# Mutating a minibinder against a DUF1203 protein

The target is a DUF1203 domain-containing protein from Alphaproteobacteria, possibly just one domain of it. The site consists mostly of strands and loops, with a mix of polar, charged and hydrophobic side chains.

Target sequence: MHYHPYEQSFVDHVRKGGADANGQPAERAISDGQGKPCRSCLNTIPEGAAMLILAARPFPQPQPYAETGPIFLCAEHCAPYAGENVPPVLTSSPDYLMKAYSADNRIVGGTGRITPADEIDAYGTTLFERPEVAYIDVRSARNNCFLTRITRDD

Starting minibinder, 92 residues: GEREEFIELILRFKRQVGDDYDPITEEDIRRMENYQLVVLAYNLALDNPNLTEEDLEDFVRYVSRFYDPDDIESRYAYKYQLAYIRENLENR

This is the structural model for those sequences.
Amino acid sequence: MHYHPYEQSFVDHVRKGGADANGQPAERAISDGQGKPCRSCLNTIPEGAAMLILAARPFPQPQPYAETGPIFLCAEHCAPYAGENVPPVLTSSPDYLMKAYSADNRIVGGTGRITPADEIDAYGTTLFERPEVAYIDVRSARNNCFLTRITRDD
Amino acid sequence: GEREEFIELILRFKRQVGDDYDPITEEDIRRMENYQLVVLAYNLALDNPNLTEEDLEDFVRYVSRFYDPDDIESRYAYKYQLAYIRENLENR
């Protein structure tokens, strides 16, 4: 499975003061180092580092399943996640919400599951056995906030 | 108490959505932490073809008592989740 950084043209845009998914500039804060995952590098934003808080919609068009919600980014440039393993950020919580989507960006019914962090790969593998599953989103179990998107191995 | 009533709402939503790929049992749900119940309820409601206006009112009542008031992200996420559930209901 491939774990993806947030789309980089959007990341660059909001870091320069551009509008987020709600048409607003990102809010700035200082990370306390506790549960502040950057959606670009997929690492925890370290304590004392500047961070952005903004609305994101990781879908091509508004529609009933195109959830908009808050994400965090490192305020300064960070290397987008490019690893092949489970991103480090997916070890900072005991569990995560996983949701599978069809190619037309609709939730595949009955797939949403609060999943132990060490079971993400296994559940994702099971979901990808279904041909109607195009991708899987990993969201925070605490707040249902988008973290990363998973696609099949080729 | 309120937690038991919320669990009964979640079990109703689960029956309405169906179980094809959700292996979670009633026993599992009863052992969940409050934050897990909130997220589960939200996602069952979003995927529930039979959600009613009364169900939404019950959901709002219980979820508002169990979100983390000390976490600003939690407050924003709660408001966005309500908006999407309500929009989904109106578009069915």
């Amino acid at each position: 499975m491939h774990y993806h950084p947030y789309e980089q043209s959007f990341v660059d845009h909001v870091r320069k003061g551009g509008a987020d998914a709600n048409g607003q500039p990102a809010e700035r804060a200082i990370s306390d180092g506790q549960g502040k995952p950057c959606r670009s590098c997929l690492n925890t934003i370290p304590e004392g580092a500047a961070m952005l808080i903004l609305a994101a919609r990781p879908f091509p068009q508004p529609q009933p399943y195109a959830e908009t919600g808050p994400i965090f980014l490192c305020a300064e440039h960070c290397a987008p996640y490019a690893g092949e393993n489970v991103p480090p950020v997916l070890t900072s919580s005991p569990d995560y919400l996983m949701k599978a989507y069809s190619a037309d960006n609709r939730i595949v019914g009955g797939t949403g599951r609060i999943t132990p962090a060490d079971e993400i790969d296994a559940y994702g593998t099971t979901l990808f056995e279904r041909p109607e599953v195009a991708y899987i989103d990993v969201r925070s179990a605490r707040n249902n906030c988008f973290l990363t998107r998973i696609t099949r191995d080729d | 108490g309120e937690r038991e009533e919320f669990i009964e709402l979640i079990l109703r939503f689960k029956r309405q959505v169906g179980d094809d790929y959700d292996p979670i049992t009633e026993e599992d749900i009863r052992r969940m932490e409050n934050y897990q119940l909130v997220v589960l309820a939200y996602n069952l409601a979003l995927d529930n073809p039979n959600l009613t206006e009364e169900d939404l009112e019950d959901f709002v009542r219980y979820v508002s008592r169990f979100y983390d008031p000390d976490d600003i992200e939690s407050r924003y996420a709660y408001k966005y989740q309500l908006a999407y559930i309500r929009e989904n209901l109106e578009n069915r």

Every structure and binding outcome here comes from computation, not experiment. Each mutant is compared with the template, meaning the best design so far.

## Mutant 1: Q36R

Binder Gln36 lies in helix 3. Its contacts are unknown, because the starting design cannot be placed reliably on the target. Going by the predictions, Q36R appears neutral for binding. The added positive charge leaves the placement unresolved, and the template stays.

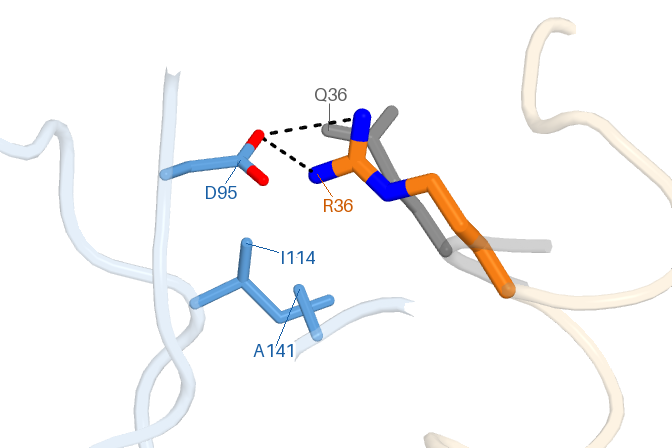
Q36R with target Asp95, Ile114 and Ala141, showing the old side chain in gray, the new one in orange and target residues in blue. Here and below, any dashes link polar atoms that lie close in one sampled model; the discussion ignores those that don't recur across predictions.

## Mutant 2: Y84S

Binder Tyr84, in helix 5 and also without known partners, shrinks to serine. With Y84S present, the binder's hold is predicted to stay about the same. No clear binding mode emerges, and the mutation is set aside.

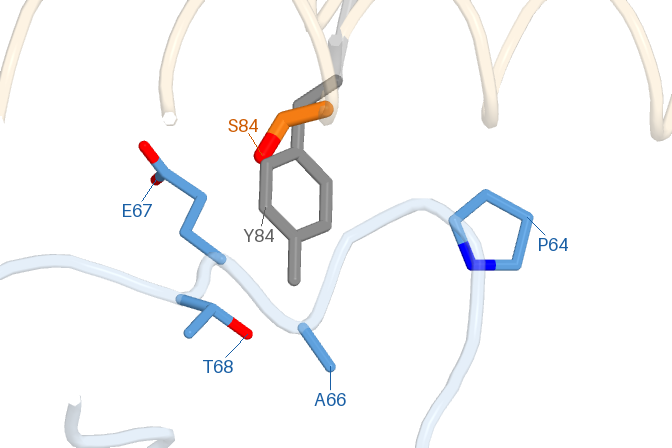
Y84S with target Pro64, Ala66, Glu67 and Thr68.

## Mutant 3: Y80S

One turn earlier, binder Tyr80, its contacts equally uncertain, loses its ring. Between the template and Y80S, neither is predicted to bind better. There is no trustworthy interface to interpret, so the tyrosine stays.

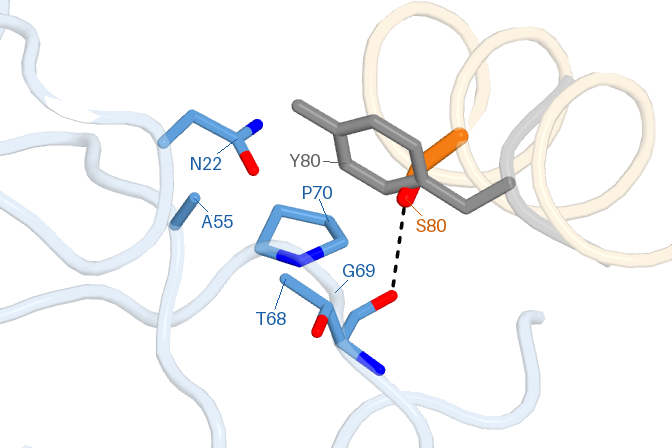
Y80S with target Ala55, Gly69 and Pro70.

## Mutant 4: Y84E

Binder Tyr84 now becomes a negatively charged glutamate. It would seem that Y84E leaves predicted affinity where it was. Docking remains ambiguous, and the starting design is still the template.

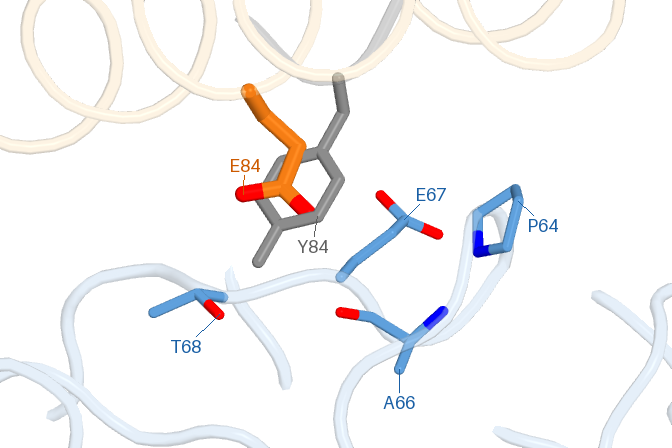
Y84E with target Pro64, Ala66, Glu67 and Thr68.

## Mutant 5: V39G

Binder Val39, in helix 3 with no assignable contacts, loses its side chain. In the modelling, V39G appears to boost binding.

The binder now takes a defined position, with its Gly39 grazing target Leu97 and the loop from Ala141 to Asn144. Probably the helix must approach this loop more closely than a branched valine allows. V39G joins the template.

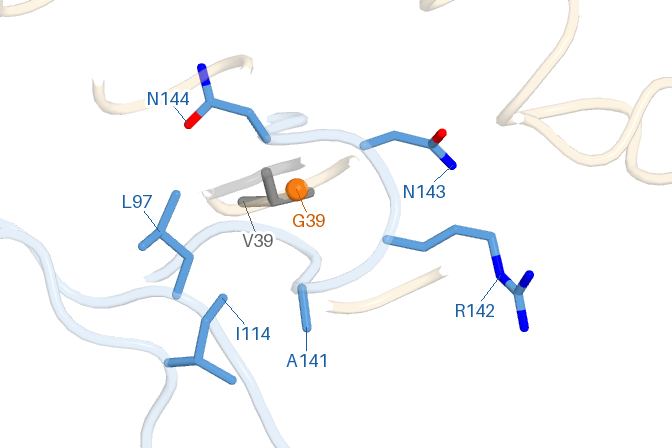
V39G with target Leu97, Ile114 and Ala141 through Asn144.

## Mutant 6: Q81I

Binder Gln81, in helix 5, hydrogen-bonds to the backbone of target Asn143 and Asn144. With isoleucine there, the binder's hold is expected to loosen.

The mutant has no reliable placement. Isoleucine's side chain cannot hydrogen-bond, which likely leaves that stretch of target backbone without a partner. The template keeps Gln81.

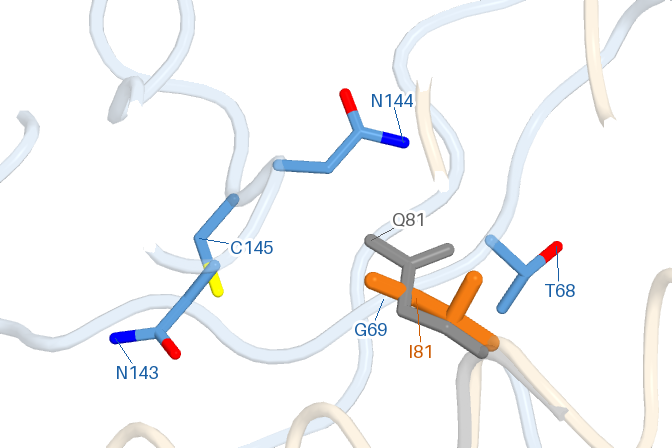
Q81I with target Thr68, Asn143 and Asn144.

## Mutant 7: Q81M

Methionine, unbranched and close to glutamine in size, replaces the same backbone-binding residue. Of the template and Q81M, the template is by far the better predicted binder.

Again the placement is uncertain. Two differently shaped hydrophobic residues both fall short, suggesting that the amide is what matters. Q81M is dropped.

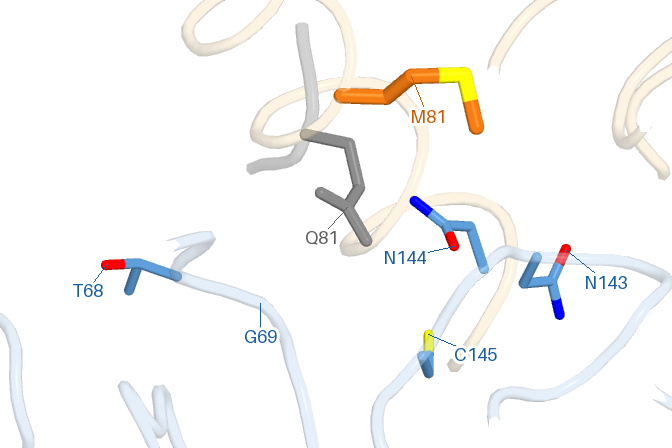
Q81M with target Thr68, Asn143 and Asn144.

## Mutant 8: E73N

Binder Glu73, in helix 5, forms a salt bridge with target Arg39, hydrogen-bonds to target Ser140 and Asn143, and rests against target Phe72, Asn143 and Cys145. It would seem that E73N leaves computed affinity far lower.

No dependable complex remains. Asparagine is shorter and uncharged, so lost reach, lost charge or both could be responsible. The template keeps Glu73.

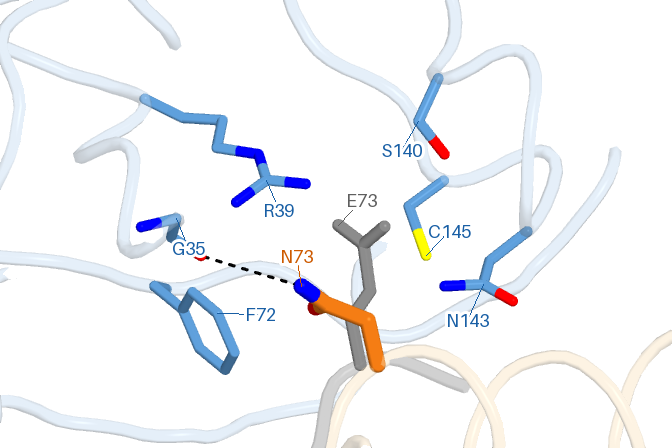
E73N with target Arg39, Phe72, Ser140 and Asn143.

## Mutant 9: Y35F

Binder Tyr35, in helix 3, hydrogen-bonds to target Asp95 and lies against both it and target Arg142. Y35F removes only the hydroxyl. By prediction, it appears to compromise binding severely.

The mutant cannot be docked with confidence. The ring alone is apparently a poor partner for these charged neighbors, and the mutation is dropped.

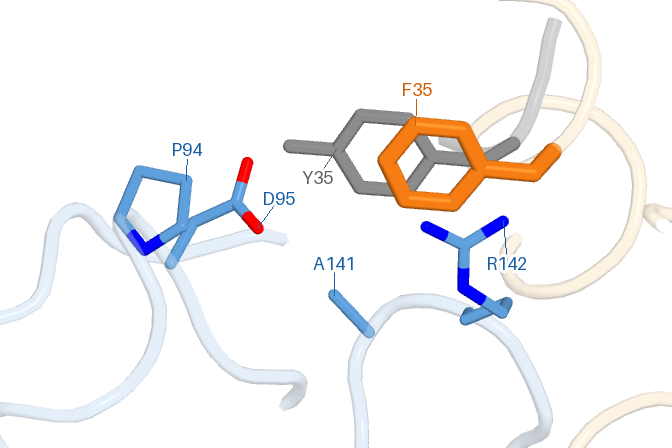
Y35F, laid onto the earlier design's pose, with target Asp95, Ala141 and Arg142.

## Mutant 10: Y42Q

Binder Tyr42, in helix 3, leans on target Asn143 and Asn144. With glutamine in its place, the modelled hold loosens.

The glutamine only brushes target Asn144. Binder Tyr35, Glu73 and Tyr84 also lose contacts with target Asp95, Ser140 and Gln63, respectively. The broad ring may steady the whole interface, and it stays.

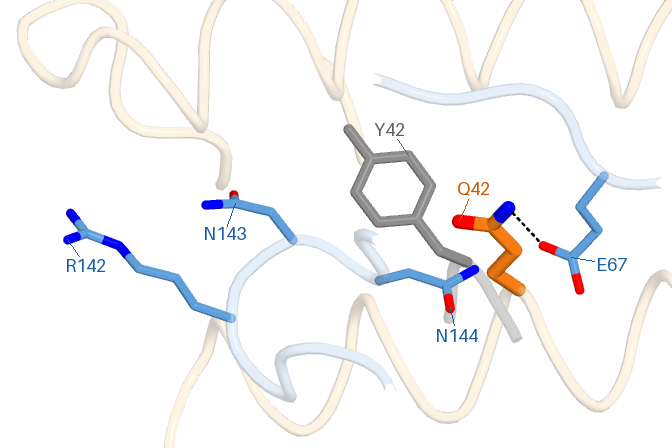
Y42Q with target Glu67, Asn143 and Asn144.

## Mutant 11: N88V

Binder Asn88, late in helix 5, touches target Pro64 and hydrogen-bonds to its backbone. Between the template and N88V, the better predicted binder is the template.

The binding mode becomes unclear. Valine is similar in size but lacks a side-chain donor, so the missing hydrogen bond is a plausible cause. N88V is dropped.

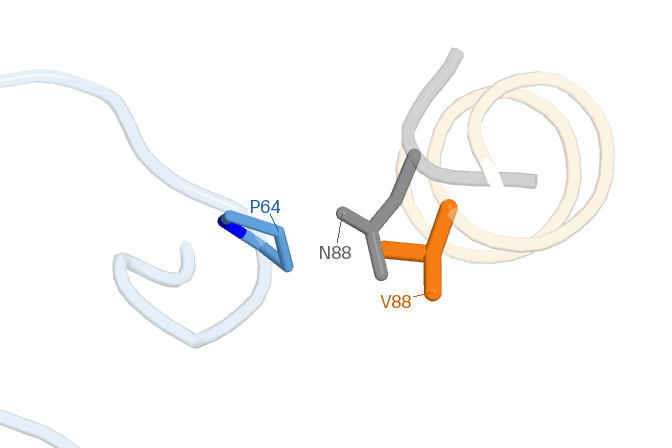
N88V with target Pro64.

## Mutant 12: Y84S

Y84S returns, this time alongside V39G. In this template, binder Tyr84 hydrogen-bonds to the backbone of target Gln63, Pro64 and Ala66, and lies along target Ala66 through Thr68. It would seem that Y84S leaves predicted affinity much higher.

The serine only skims target Thr68, and binder Glu73 loses contacts with target Ser140 and Asn143. Elsewhere, however, binder Tyr21 reaches target Ile107, and binder Pro23 meets target Thr111 and Gly112. Removing the ring may let the binder settle so that its loop engages. The earlier neutral result could mean that binder Val39 masked this benefit. The template becomes V39G+Y84S.

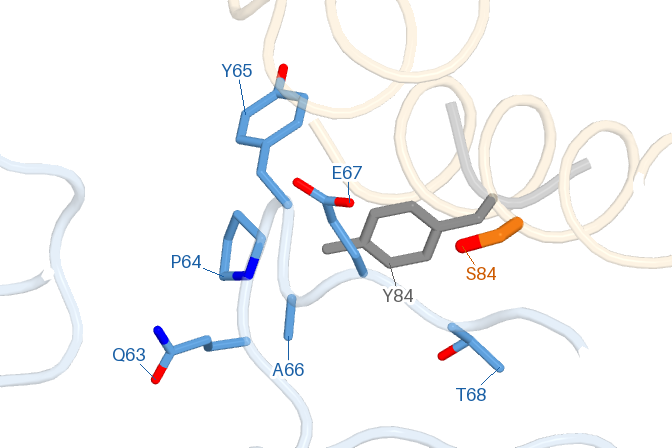
Y84S with target Gln63 through Thr68.

## Mutant 13: D47L

Binder Asp47, in helix 3, forms a salt bridge with target Lys99 and touches target Ile107, but sits near the like charge of target Glu67. In the calculations, D47L appears to compromise binding.

Leucine contacts target Tyr65, Glu67 and Ile107, while binder Ile24 and Pro49 lose their packing against target Arg113 and Tyr65, respectively. The salt bridge probably outweighs the repulsion. The template keeps Asp47.

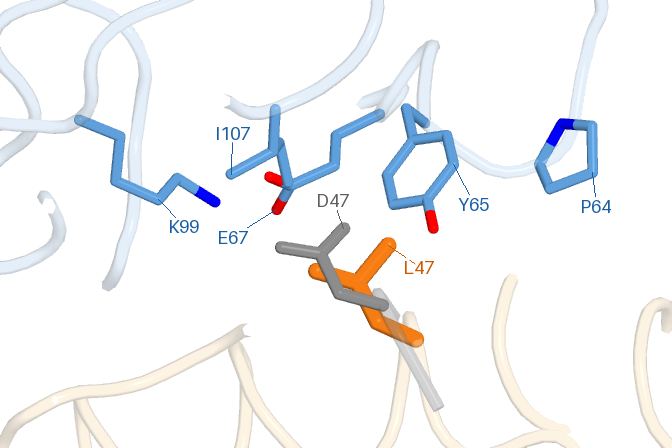
D47L with target Tyr65, Glu67, Lys99 and Ile107.

## Mutant 14: N43S

Binder Asn43, in helix 3, sits against target Leu97. Provided serine is there instead, the binder's hold is predicted to tighten.

The serine hydrogen-bonds to target Lys99. Binder Asp19 and Asp20 gain backbone-to-backbone hydrogen bonds with target Gly110 and Thr111. Binder Asp20 also meets target Ile107, though binder Pro23 slips off target Gly112. A shorter polar side chain seems to allow a closer fit. N43S is carried forward.

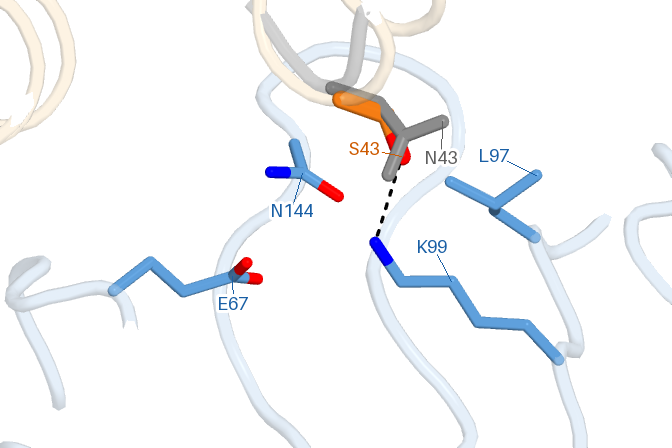
N43S with target Leu97, Lys99 and Asn144.

## Mutant 15: Y35Q

Binder Tyr35 still hydrogen-bonds to target Asp95, and now rests on target Asp95, Ala141 and Arg142. Of the template and Y35Q, the mutant is the better predicted binder.

Glutamine lies against target Arg142, hydrogen-bonding to its backbone and to target Asn143. Binder Pro23 regains target Gly112, and binder Ile24 adds target Gly112 and Ile114. In exchange, binder Met32 leaves target Ile114, and binder Gln36 and Gly39 lose hydrogen bonds to target Asp95 and Arg142. Taken with Y35F, albeit on an earlier template, this suggests that hydrogen bonding matters more here than a ring. Y35Q is kept.

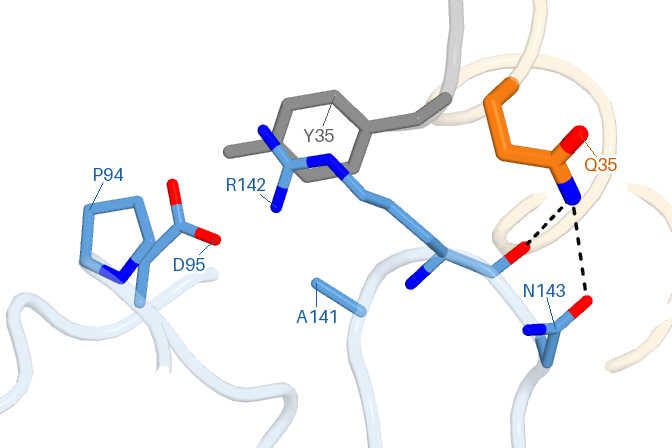
Y35Q with target Asp95, Arg142 and Asn143.

## The resulting design

The best design is Y35Q+V39G+N43S+Y84S, predicted to bind far better than the start and with a confidently modelled interface.

Final sequence: GEREEFIELILRFKRQVGDDYDPITEEDIRRMENQQLVGLAYSLALDNPNLTEEDLEDFVRYVSRFYDPDDIESRYAYKYQLASIRENLENR

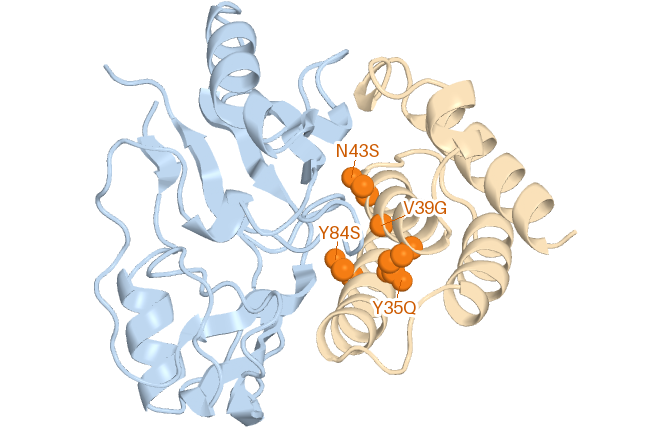
The whole final complex, with the target pale blue, the binder pale orange and side chains that differ from the start as orange spheres.

## What this target wants

The predictions favor hydrogen-bonding partners for the target's Arg142 to Asn144 loop, supplied by binder Gln35 and Gln81, with the ring of binder Tyr42 packed alongside. They also prefer glutamate to asparagine at binder position 73, although in the final model it retains only its packing against target Phe72, Asn143 and Cys145.

Small residues are favored where the helices approach the target: binder Gly39, Ser43 and, once that glycine is present, Ser84. Target Lys99 is met by binder Tyr21, Ser43 and Asp47, while the binder's Asp19 to Ile24 loop runs along target Gly109 to Ile114. Binder Tyr76 and Tyr80 cover the strands around target Pro70, though neither is tested in a well-placed template.

The predictions argue against purely hydrophobic replacements at binder positions 35, 47, 81 and 88, and against bulk at 39 and 84, where even a well-connected side chain may keep the rest of the binder from seating.